# Variants of an antibody Fv against a RelE/ParE family toxin

The starting design was an antibody Fv modelled against a type II toxin-antitoxin system RelE/ParE family toxin from the Terrabacteria group. It sat across the target's N-terminal strand and adjoining helix and reached toward the C-terminus. None of these binders was made or assayed, so all structures and outcomes are computed predictions.

Target sequence: MAKVHYSHIALKDLQDLSGYILDNWGEHVAQRVLKKITTDIRKLEQYPTLGADLGKIIDVPTDYRYIFSEKNYVFYRIRADSIHIIRVLNEQQDYMQQLFG

Starting design: VH: QVQLQQSGPRLVRPSQTLSLTCAISGDSISNEDYSWSWIRQSPSRGLEWLGRTYYFLRWRNDYAVSVKSRITVNPDTSRNQFTLQLNSVTPEDTALYYCARGDEFDHDFDIWGQGTLVTVSS VL: QSALTQPASVSGSPGQSITISCTGTSSDIGYGDYVSWYQQHPDKAPKVLLYEVSKRSSGVSSRFSGSKSGNTASLTISGLQAEDQADYHCSSLTRGLTFVFGGGTKLTVL

In silico complex, binder last:
């Protein structure tokens, strides 16, 4: 079974998201949203290919995949026995700039 | 097998810049799975992480707050090495300096250089 | 002073088990599971034993195990052997995404 590992940048993305939600909607909403996102990410341990193949959508060669949870895209890649979480980006962000810029 | 080899002067005068180099063999400095850190060790402070450089989607640096105003860690992709520059040193910067490979996803330091004892003295 | 607190020394006899503690703030260690442990023999660089609290690095004996409760992580060495005599350091990725280390623990095998 693959194990989920977060990059330093993905950890920062989640911390920033949690802070933003806390500031605007309070602790209960922040906890619920973050729990849903992390629960959906954990499904990748059993179903690594659950997310869509980003390389089929953009002109940049990449092995990244993504899932969508709570208005955020979770970008990840599959390694040997690991699921590497690359970024967690809100649906309104410029994904190409954030991933490749 | 991946190895880190350090080089640089062992004696630096106060107010000058401490410069060290870490050469990487067996892997690329641009490998997105890893980051490249400097860590120092002294009897009074123990192990102290100073900063890192790494390529993760783009080149990045992170520095410890305690040295952030004085430190630069630079990659050199053509020579597959990275450097430490620590400006305005004082005797409190005397330490055994290590370079180390950090795992971007396990958040540990799994390969270390041999260490360089740097003395800051007039 | 070190951000993470470890006992300065600990001792044990061959075959026994010992435990080394590592305590910090919620922000430095308690918030997550990003604790690592390093073994350092005299005049050698540190060598990683454990990462993510309890996961053994490649080639590390199952005699080394780790745990964490609240703000305190622990390294346990079972079946002590003479070669286990070394300094042991804990580290953590902080909430601020920097790294902190403990002050180190000297293990003596009697």
């Amino acid at each position: 079974m693959a194990k989920v590992h977060y990059s330093h940048i993905a950890l920062k993305d989640l911390q920033d998201l949690s802070g933003y939600i806390l500031d605007n909607w309070g602790e209960h909403v922040a906890q619920r949203v973050l729990k849903k996102i992390t629960t959906d990410i954990r499904k990748l341990e059993q179903y690594p290919t659950l997310g869509a193949d980003l390389g089929k959508i953009i002109d940049v060669p990449t092995d990244y995949r993504y899932i969508f949870s709570e208005k955020n895209y979770v970008f990840y890649r599959i390694r040997a026995d690991s699921i590497h979480i690359i970024r967690v980006l809100n649906e309104q962000q410029d994904y190409m700039q954030q991933l490749f810029g | 097998q991946v190895q880190l080899q350090q080089s640089g002067p062992r004696l630096v005068r106060p107010s000058q810049t401490l410069s060290l180099t870490c050469a990487i063999s067996g892997d690329s400095i641009s490998n997105e799975d890893y980051s490249w850190s400097w860590i120092r060790q002294s009897p009074s402070r123990g192990l102290e992480w100073l900063g890192r450089t790494y390529y993760f989607l783009r080149w990045r640096n992170d520095y410890a707050v305690s040295v952030k105003s004085r430190i630069t860690v630079n990659p050199d992709t053509s020579r597959n090495q990275f450097t430490l520059q620590l400006n305005s040193v004082t005797p409190e910067d005397t330490a055994l300096y290590y370079c180390a490979r950090g795992d971007e996803f396990d958040h540990d330091f799994d390969i270390w250089g041999q260490g360089t004892l740097v003395t800051v003295s007039s | 002073q070190s951000a993470l607190t470890q006992p300065a020394s600990v001792s044990g006899s061959p075959g026994q088990s010992i435990t080394i503690s590592c305590t910090g703030t919620s922000s430095d260690i308690g918030y997550g599971d990003y604790v690592s442990w390093y073994q350092q023999h005299p005049d050698k660089a540190p060598k990683v034993l454990l990462y993510e609290v309890s996961k053994r690095s490649s080639g590390v004996s199952s005699r080394f195990s780790g745990s964490k409760s609240g703000n305190t992580a622990s390294l346990t060495i079972s079946g002590l052997q003479a070669e286990d005599q070394a300094d042991y350091h804990c580290s953590s990725l902080t909430r601020g995404l920097t790294f902190v280390f403990g002050g180190g623990t000297k293990l003596t095998v009697l």

Numbering is sequential along each chain shown. Binder residues are marked VH or VL, and all others belong to the target.

CDR-H3 lay at the centre, with VH F105 against target H5, Y6, S7, H84 and I86, and VH E104 and VH H107 hydrogen-bonded to target H8. On one flank, VH F56 and VH L57 covered a patch including target I9, I86 and L99, while VH E32 and VH D33 paired with target R77. On the other, VL Y34 and VL L97 rested on the helix at target L11. Each design was compared with the parent sequence, the best one up to that point.

Design 1. VH H107T, VL L93T and VL L97Y together were far inferior by the score. In the parent sequence, VH H107 hydrogen-bonded to target H8 and the Y6 backbone, VL L93 touched H8, and VL L97 lay against L11 and K12. The variant could not be placed reliably. Disruption around H8 was a plausible cause, but no single substitution could be blamed.

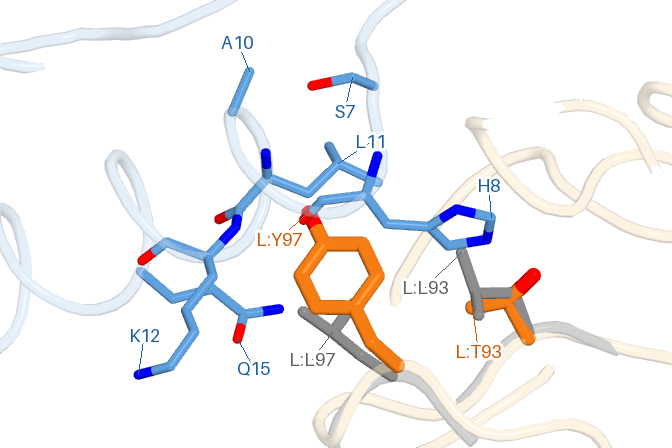
VL L97Y and VL L93T laid onto the parent's pose near target H8, L11 and K12, with old side chains gray, new ones orange and target residues blue. Here and below, any dashes link polar atoms that lie close in one sampled model; the text counts only contacts that most of the models share.

Design 2. VL L97W scored about level with the parent sequence and was not kept. The tryptophan retained the contacts with target L11 and K12 and also reached H8 and Q15. Elsewhere, VH Y54 replaced VH R52 against H8, and VH H107 lost its hydrogen bond to that residue, so gains and losses may have cancelled.

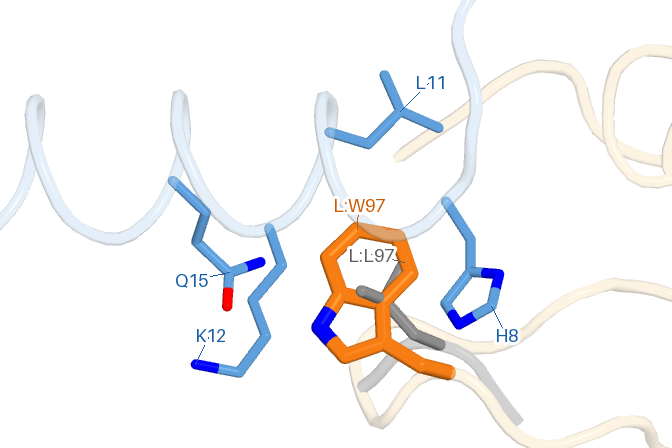
VL L97W beside target H8, L11, K12 and Q15.

Design 3. Combining VH D33W, VL R95L and VL L97E was expected to hurt badly. The original residues had supplied a salt bridge to target R77, a backbone hydrogen bond to Q15 and packing against L11 and K12, respectively. No dependable pose emerged, so the missing acid near R77 and the new charge beside nonpolar L11 were only possible explanations.

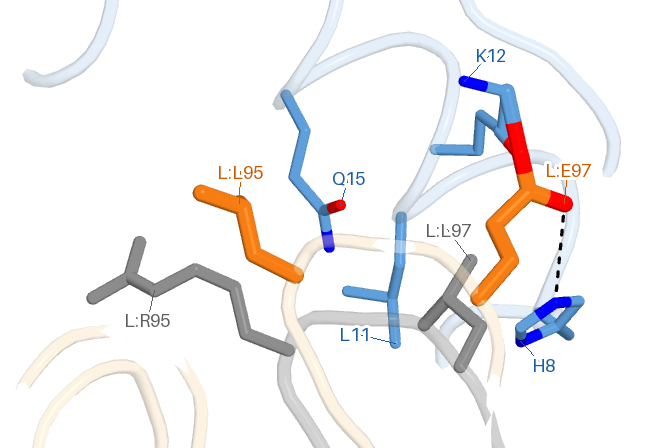
VL L97E and VL R95L with target H8, L11, K12 and Q15.

Design 4. With VH E32D, VH Y54S and VH F105I, the Fv was far inferior by the score. VH E32 had paired with target R77, VH Y54 had grazed I9, and VH F105 had spanned the strands carrying H5 and H84. The new binding geometry was uncertain. A branched isoleucine might cover that surface less well than a flat ring, although this design did not isolate it.

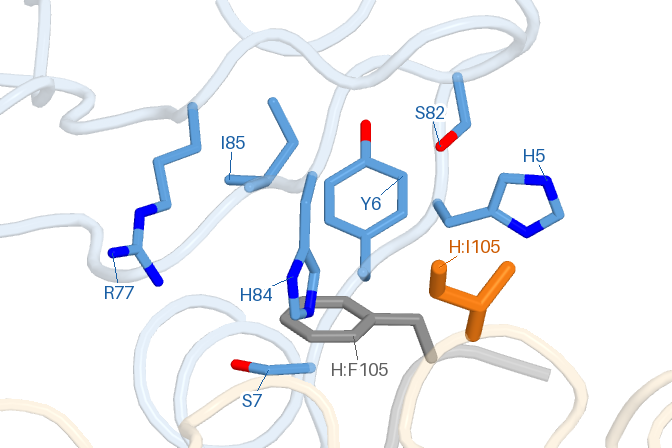
VH F105I among target H5, Y6, S7 and H84.

Design 5. On its own, VH F105R was expected to hurt severely. The phenylalanine had nestled against target H5, Y6, S7, H84 and I86, whereas the arginine variant had no trustworthy placement. A flexible, charged side chain was probably a poor match for this partly nonpolar surface, particularly with target R77 nearby.

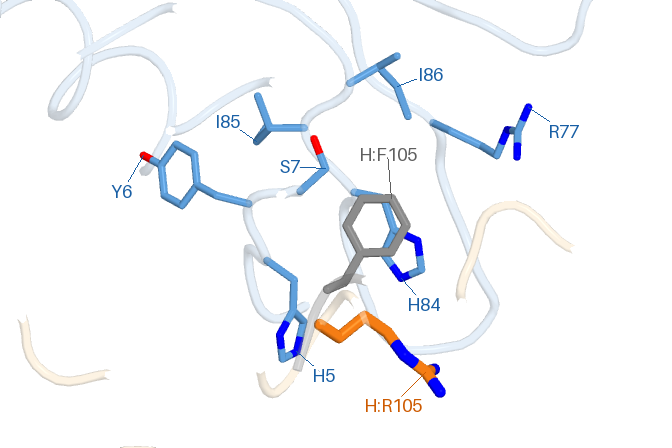
VH F105R with target H5, Y6, R77, H84 and I86.

Design 6. The set VH D33Q, VL Y34W and VL L97K was inferior by a wide margin in the score. It removed an acid that had paired with target R77 and replaced side chains that had lain on L11. Lysine might also have been repelled by target K12, but without a reliable pose the new contacts were unknown.

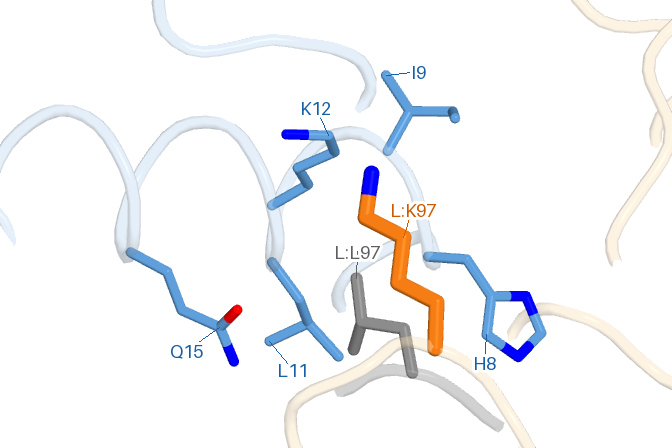
VL L97K laid onto the parent's pose near target L11, K12 and Q15.

Design 7. VH E32D, VH R60M and VH E104G left the score essentially unchanged, and the parent sequence stayed. The aspartate preserved the salt bridge to target R77, and the methionine still touched I9 without holding a positive charge near R87. Glycine gave up the glutamate's hydrogen bonds to H8. Relief of repulsion may have offset that loss, so the tie did not show that VH E104 was dispensable.

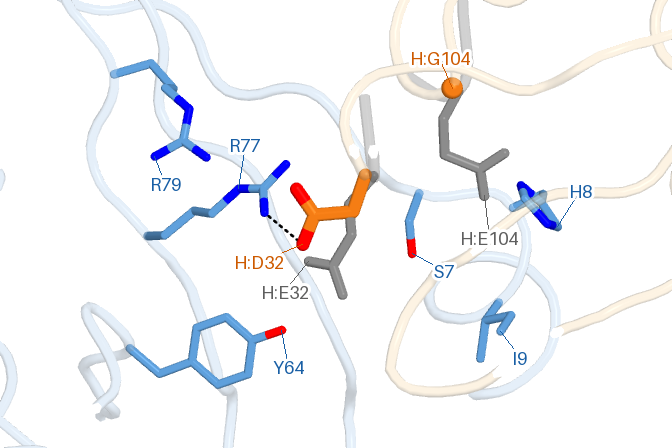
VH E104G and VH E32D with target S7, H8, Y64 and R77.

Design 8. VL K55E was far superior by the score and entered the parent sequence. The lysine in CDR-L2 had only brushed target H5, whereas the glutamate formed a salt bridge with K3. Matching an acid to this basic residue was the likely benefit. Other contacts shifted too: VH Y54 took over hydrogen bonding to H8 from VH R52, and VH E32 lost its bridge to R77.

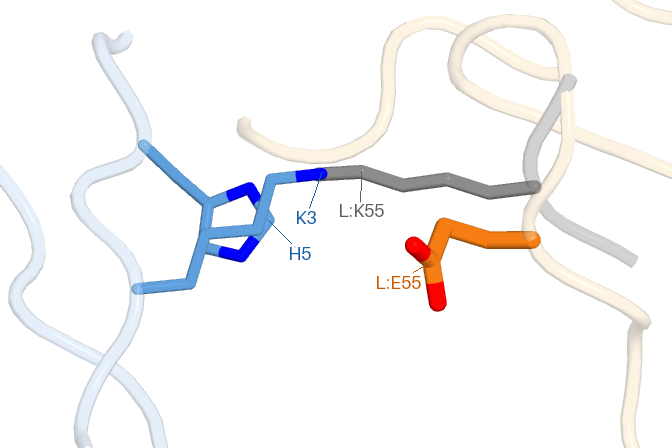
VL K55E beside target K3 and H5.

Design 9. VH E104A was expected to hurt greatly. The glutamate had leaned on target H8 and hydrogen-bonded to it, while alanine made only glancing contact with Y6, S7 and H8. Losing that polar contact was the probable cost. Glycine had been tolerated here in design 7, but in a different parent and alongside substitutions that may have compensated.

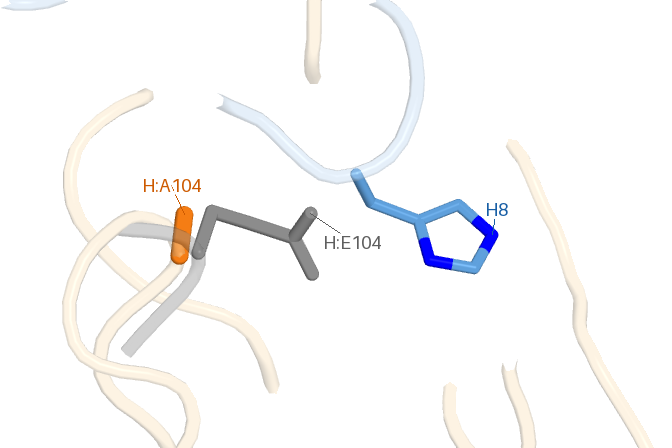
VH E104A beside target H8.

Design 10. By the score, VL Y34V was far inferior to the parent sequence. The CDR-L1 tyrosine had rested on target L11, and the valine made no lasting contact with the target. It was apparently too short to reach the helix and shield that leucine from water.

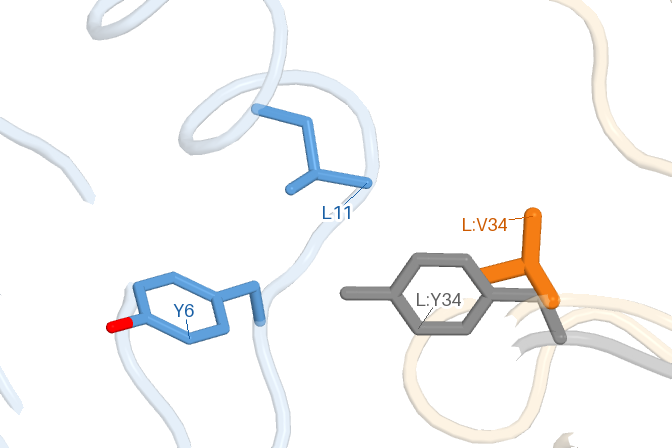
VL Y34V with target Y6 and L11.

Design 11. The substitution VH F105S was expected to hurt substantially. Serine still touched target H5 and formed hydrogen bonds to H84 and, through its own backbone, to H5. However, the ring's contacts with Y6, S7 and I86 were gone. Neither these bonds nor added salt bridges from CDR-H1 to target R77 and R79 made up the difference, suggesting that broad packing was what mattered at this position.

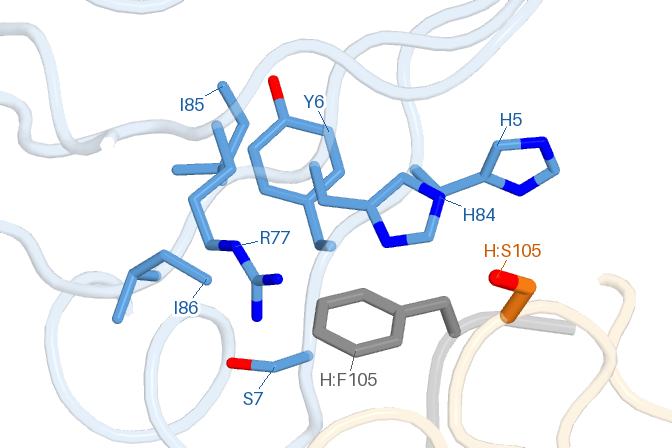
VH F105S among target H5, Y6, S7, H84 and I86.

Design 12. VH L57V was expected to help and was carried forward. In the parent sequence, this CDR-H2 leucine lay along the target's C-terminal Q98, L99, F100 and G101. Valine touched only the hydrophobic L99 and F100. The compact side chain may have fitted that spot more comfortably, although the contacts alone did not explain the gain.

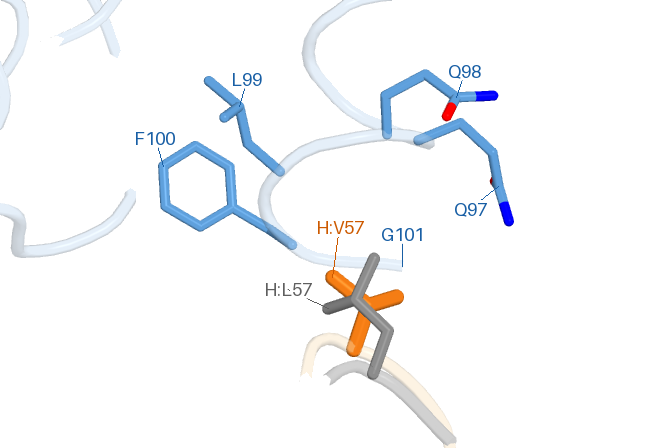
VH L57V beside target Q98, L99, F100 and G101.

Design 13. At the same position, VH V57Y was inferior by the score. Tyrosine kept the contacts with target L99 and F100 and spread onto Q98 and G101, as leucine had, while VL Y31 lost a hydrogen bond to Q15. Both larger residues ranked below valine, which pointed to a preference for a small hydrophobic group over wider coverage.

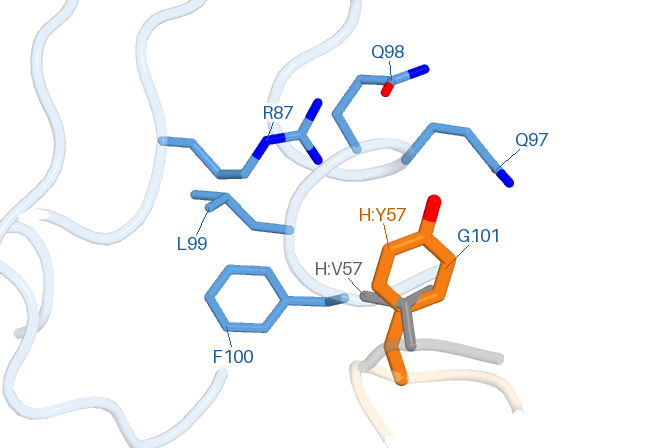
VH V57Y with target R87, Q98, L99, F100 and G101.

Design 14. Together, VH E104W, VH H107V and VL E55W were expected to hurt heavily. VH W104 lay against target S7 and I9 instead of hydrogen-bonding to H8, and VH V107 lost the histidine's hold on Y6, S7 and H8. VL W55 still touched K3 but could not form a salt bridge. Nonpolar bulk seemed a poor exchange for these polar interactions, though the individual costs could not be separated.

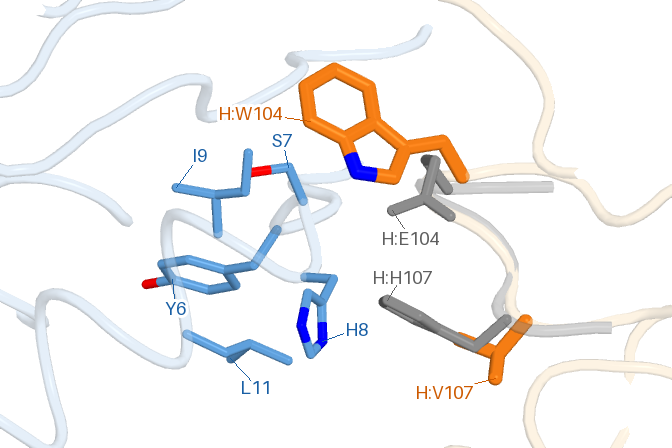
VH E104W and VH H107V with target Y6, S7, H8 and I9.

Design 15. VH H107D alone gave a design that was inferior by the score. Histidine had hydrogen-bonded to the backbone of target Y6 and sat against S7 and H8, whereas aspartate offered just a hydrogen bond to H8. VH Y54 also lost its contact with H8. New hydrogen bonds from other VH residues apparently did not replace the ring's packing and backbone contact.

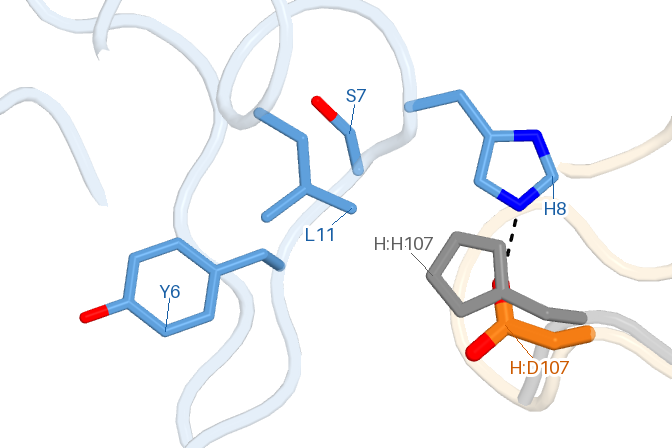
VH H107D beside target Y6, S7, H8 and L11.

Design 16. The combination of VH R60K, VH D106T and VL G32Y was superior by the score and became the parent sequence. VL Y32 packed against target L11 and hydrogen-bonded to Q15, where glycine had made no stable contact, while VL Y31 gave up its own bond to Q15. VH K60 only skimmed I9 and avoided the arginine's close approach to R87. VH T106, like the aspartate, hardly reached H5. Added helix contact and reduced repulsion were both plausible contributors, but neither was tested alone.

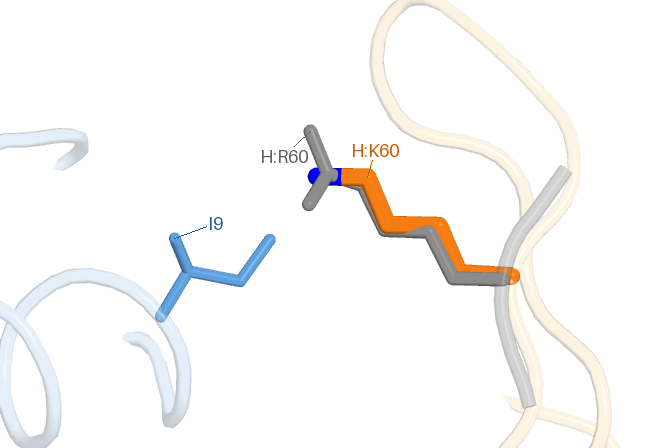
VH R60K beside target I9.

Design 17. VH T106K was expected neither to help nor to hurt, and was not adopted. Threonine had been at the edge of contact with target H5, and lysine found no consistent partner. The position appeared to contribute little in this parent sequence.

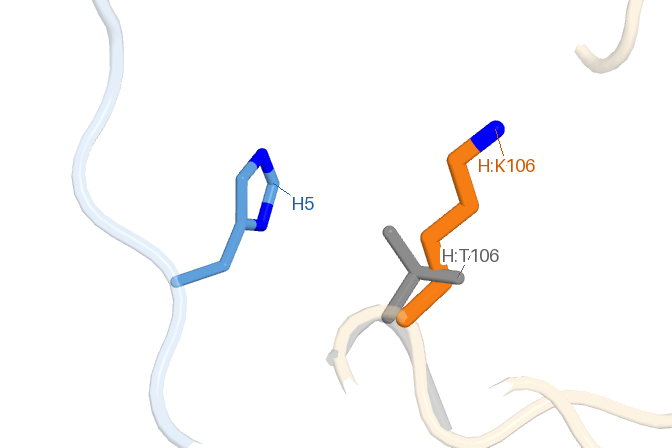
VH T106K beside target H5.

Design 16 was the best overall, carrying VH L57V, VH R60K, VH D106T, VL G32Y and VL K55E. It was far superior to the starting design by the score, and its interface was predicted with confidence.

Final design: VH: QVQLQQSGPRLVRPSQTLSLTCAISGDSISNEDYSWSWIRQSPSRGLEWLGRTYYFVRWKNDYAVSVKSRITVNPDTSRNQFTLQLNSVTPEDTALYYCARGDEFTHDFDIWGQGTLVTVSS VL: QSALTQPASVSGSPGQSITISCTGTSSDIGYYDYVSWYQQHPDKAPKVLLYEVSERSSGVSSRFSGSKSGNTASLTISGLQAEDQADYHCSSLTRGLTFVFGGGTKLTVL

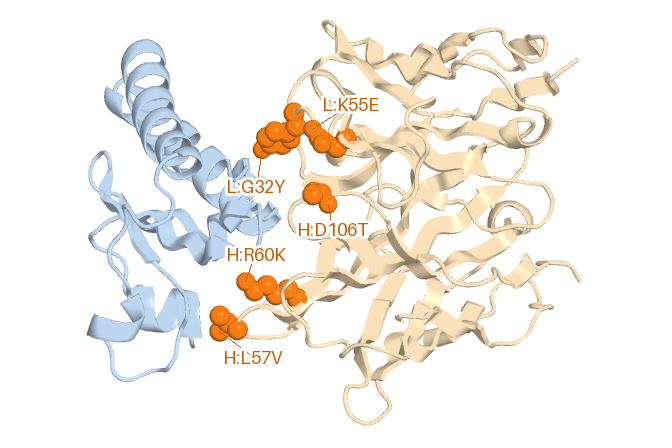
The whole final complex, with the target pale blue, the binder pale orange and the side chains that differ from the start as orange spheres.

Against this target, the predictions favored a CDR-H3 combining broad packing with specific hydrogen bonds. That meant phenylalanine at VH 105 across target H5, Y6, S7, H84 and I86, glutamate at VH 104 facing H8, and histidine at VH 107 reaching the Y6 backbone. Around this core, they favored an acid at VL 55 opposite target K3, tyrosine at VL 34 on L11, and a compact valine at VH 57 against L99 and F100. Tyrosine at VL 32 and lysine at VH 60 had support only within a combination, and the acid at VH 33 facing R77 was never varied alone. VL 97 tolerated tryptophan, and VH 106 tolerated lysine.

The changes to avoid, by these predictions, were a small polar or basic residue at VH 105, shortening VH 104 or VL 34 in isolation, aspartate at VH 107, a bulky ring at VH 57, and a positive charge at VL 55 facing target K3.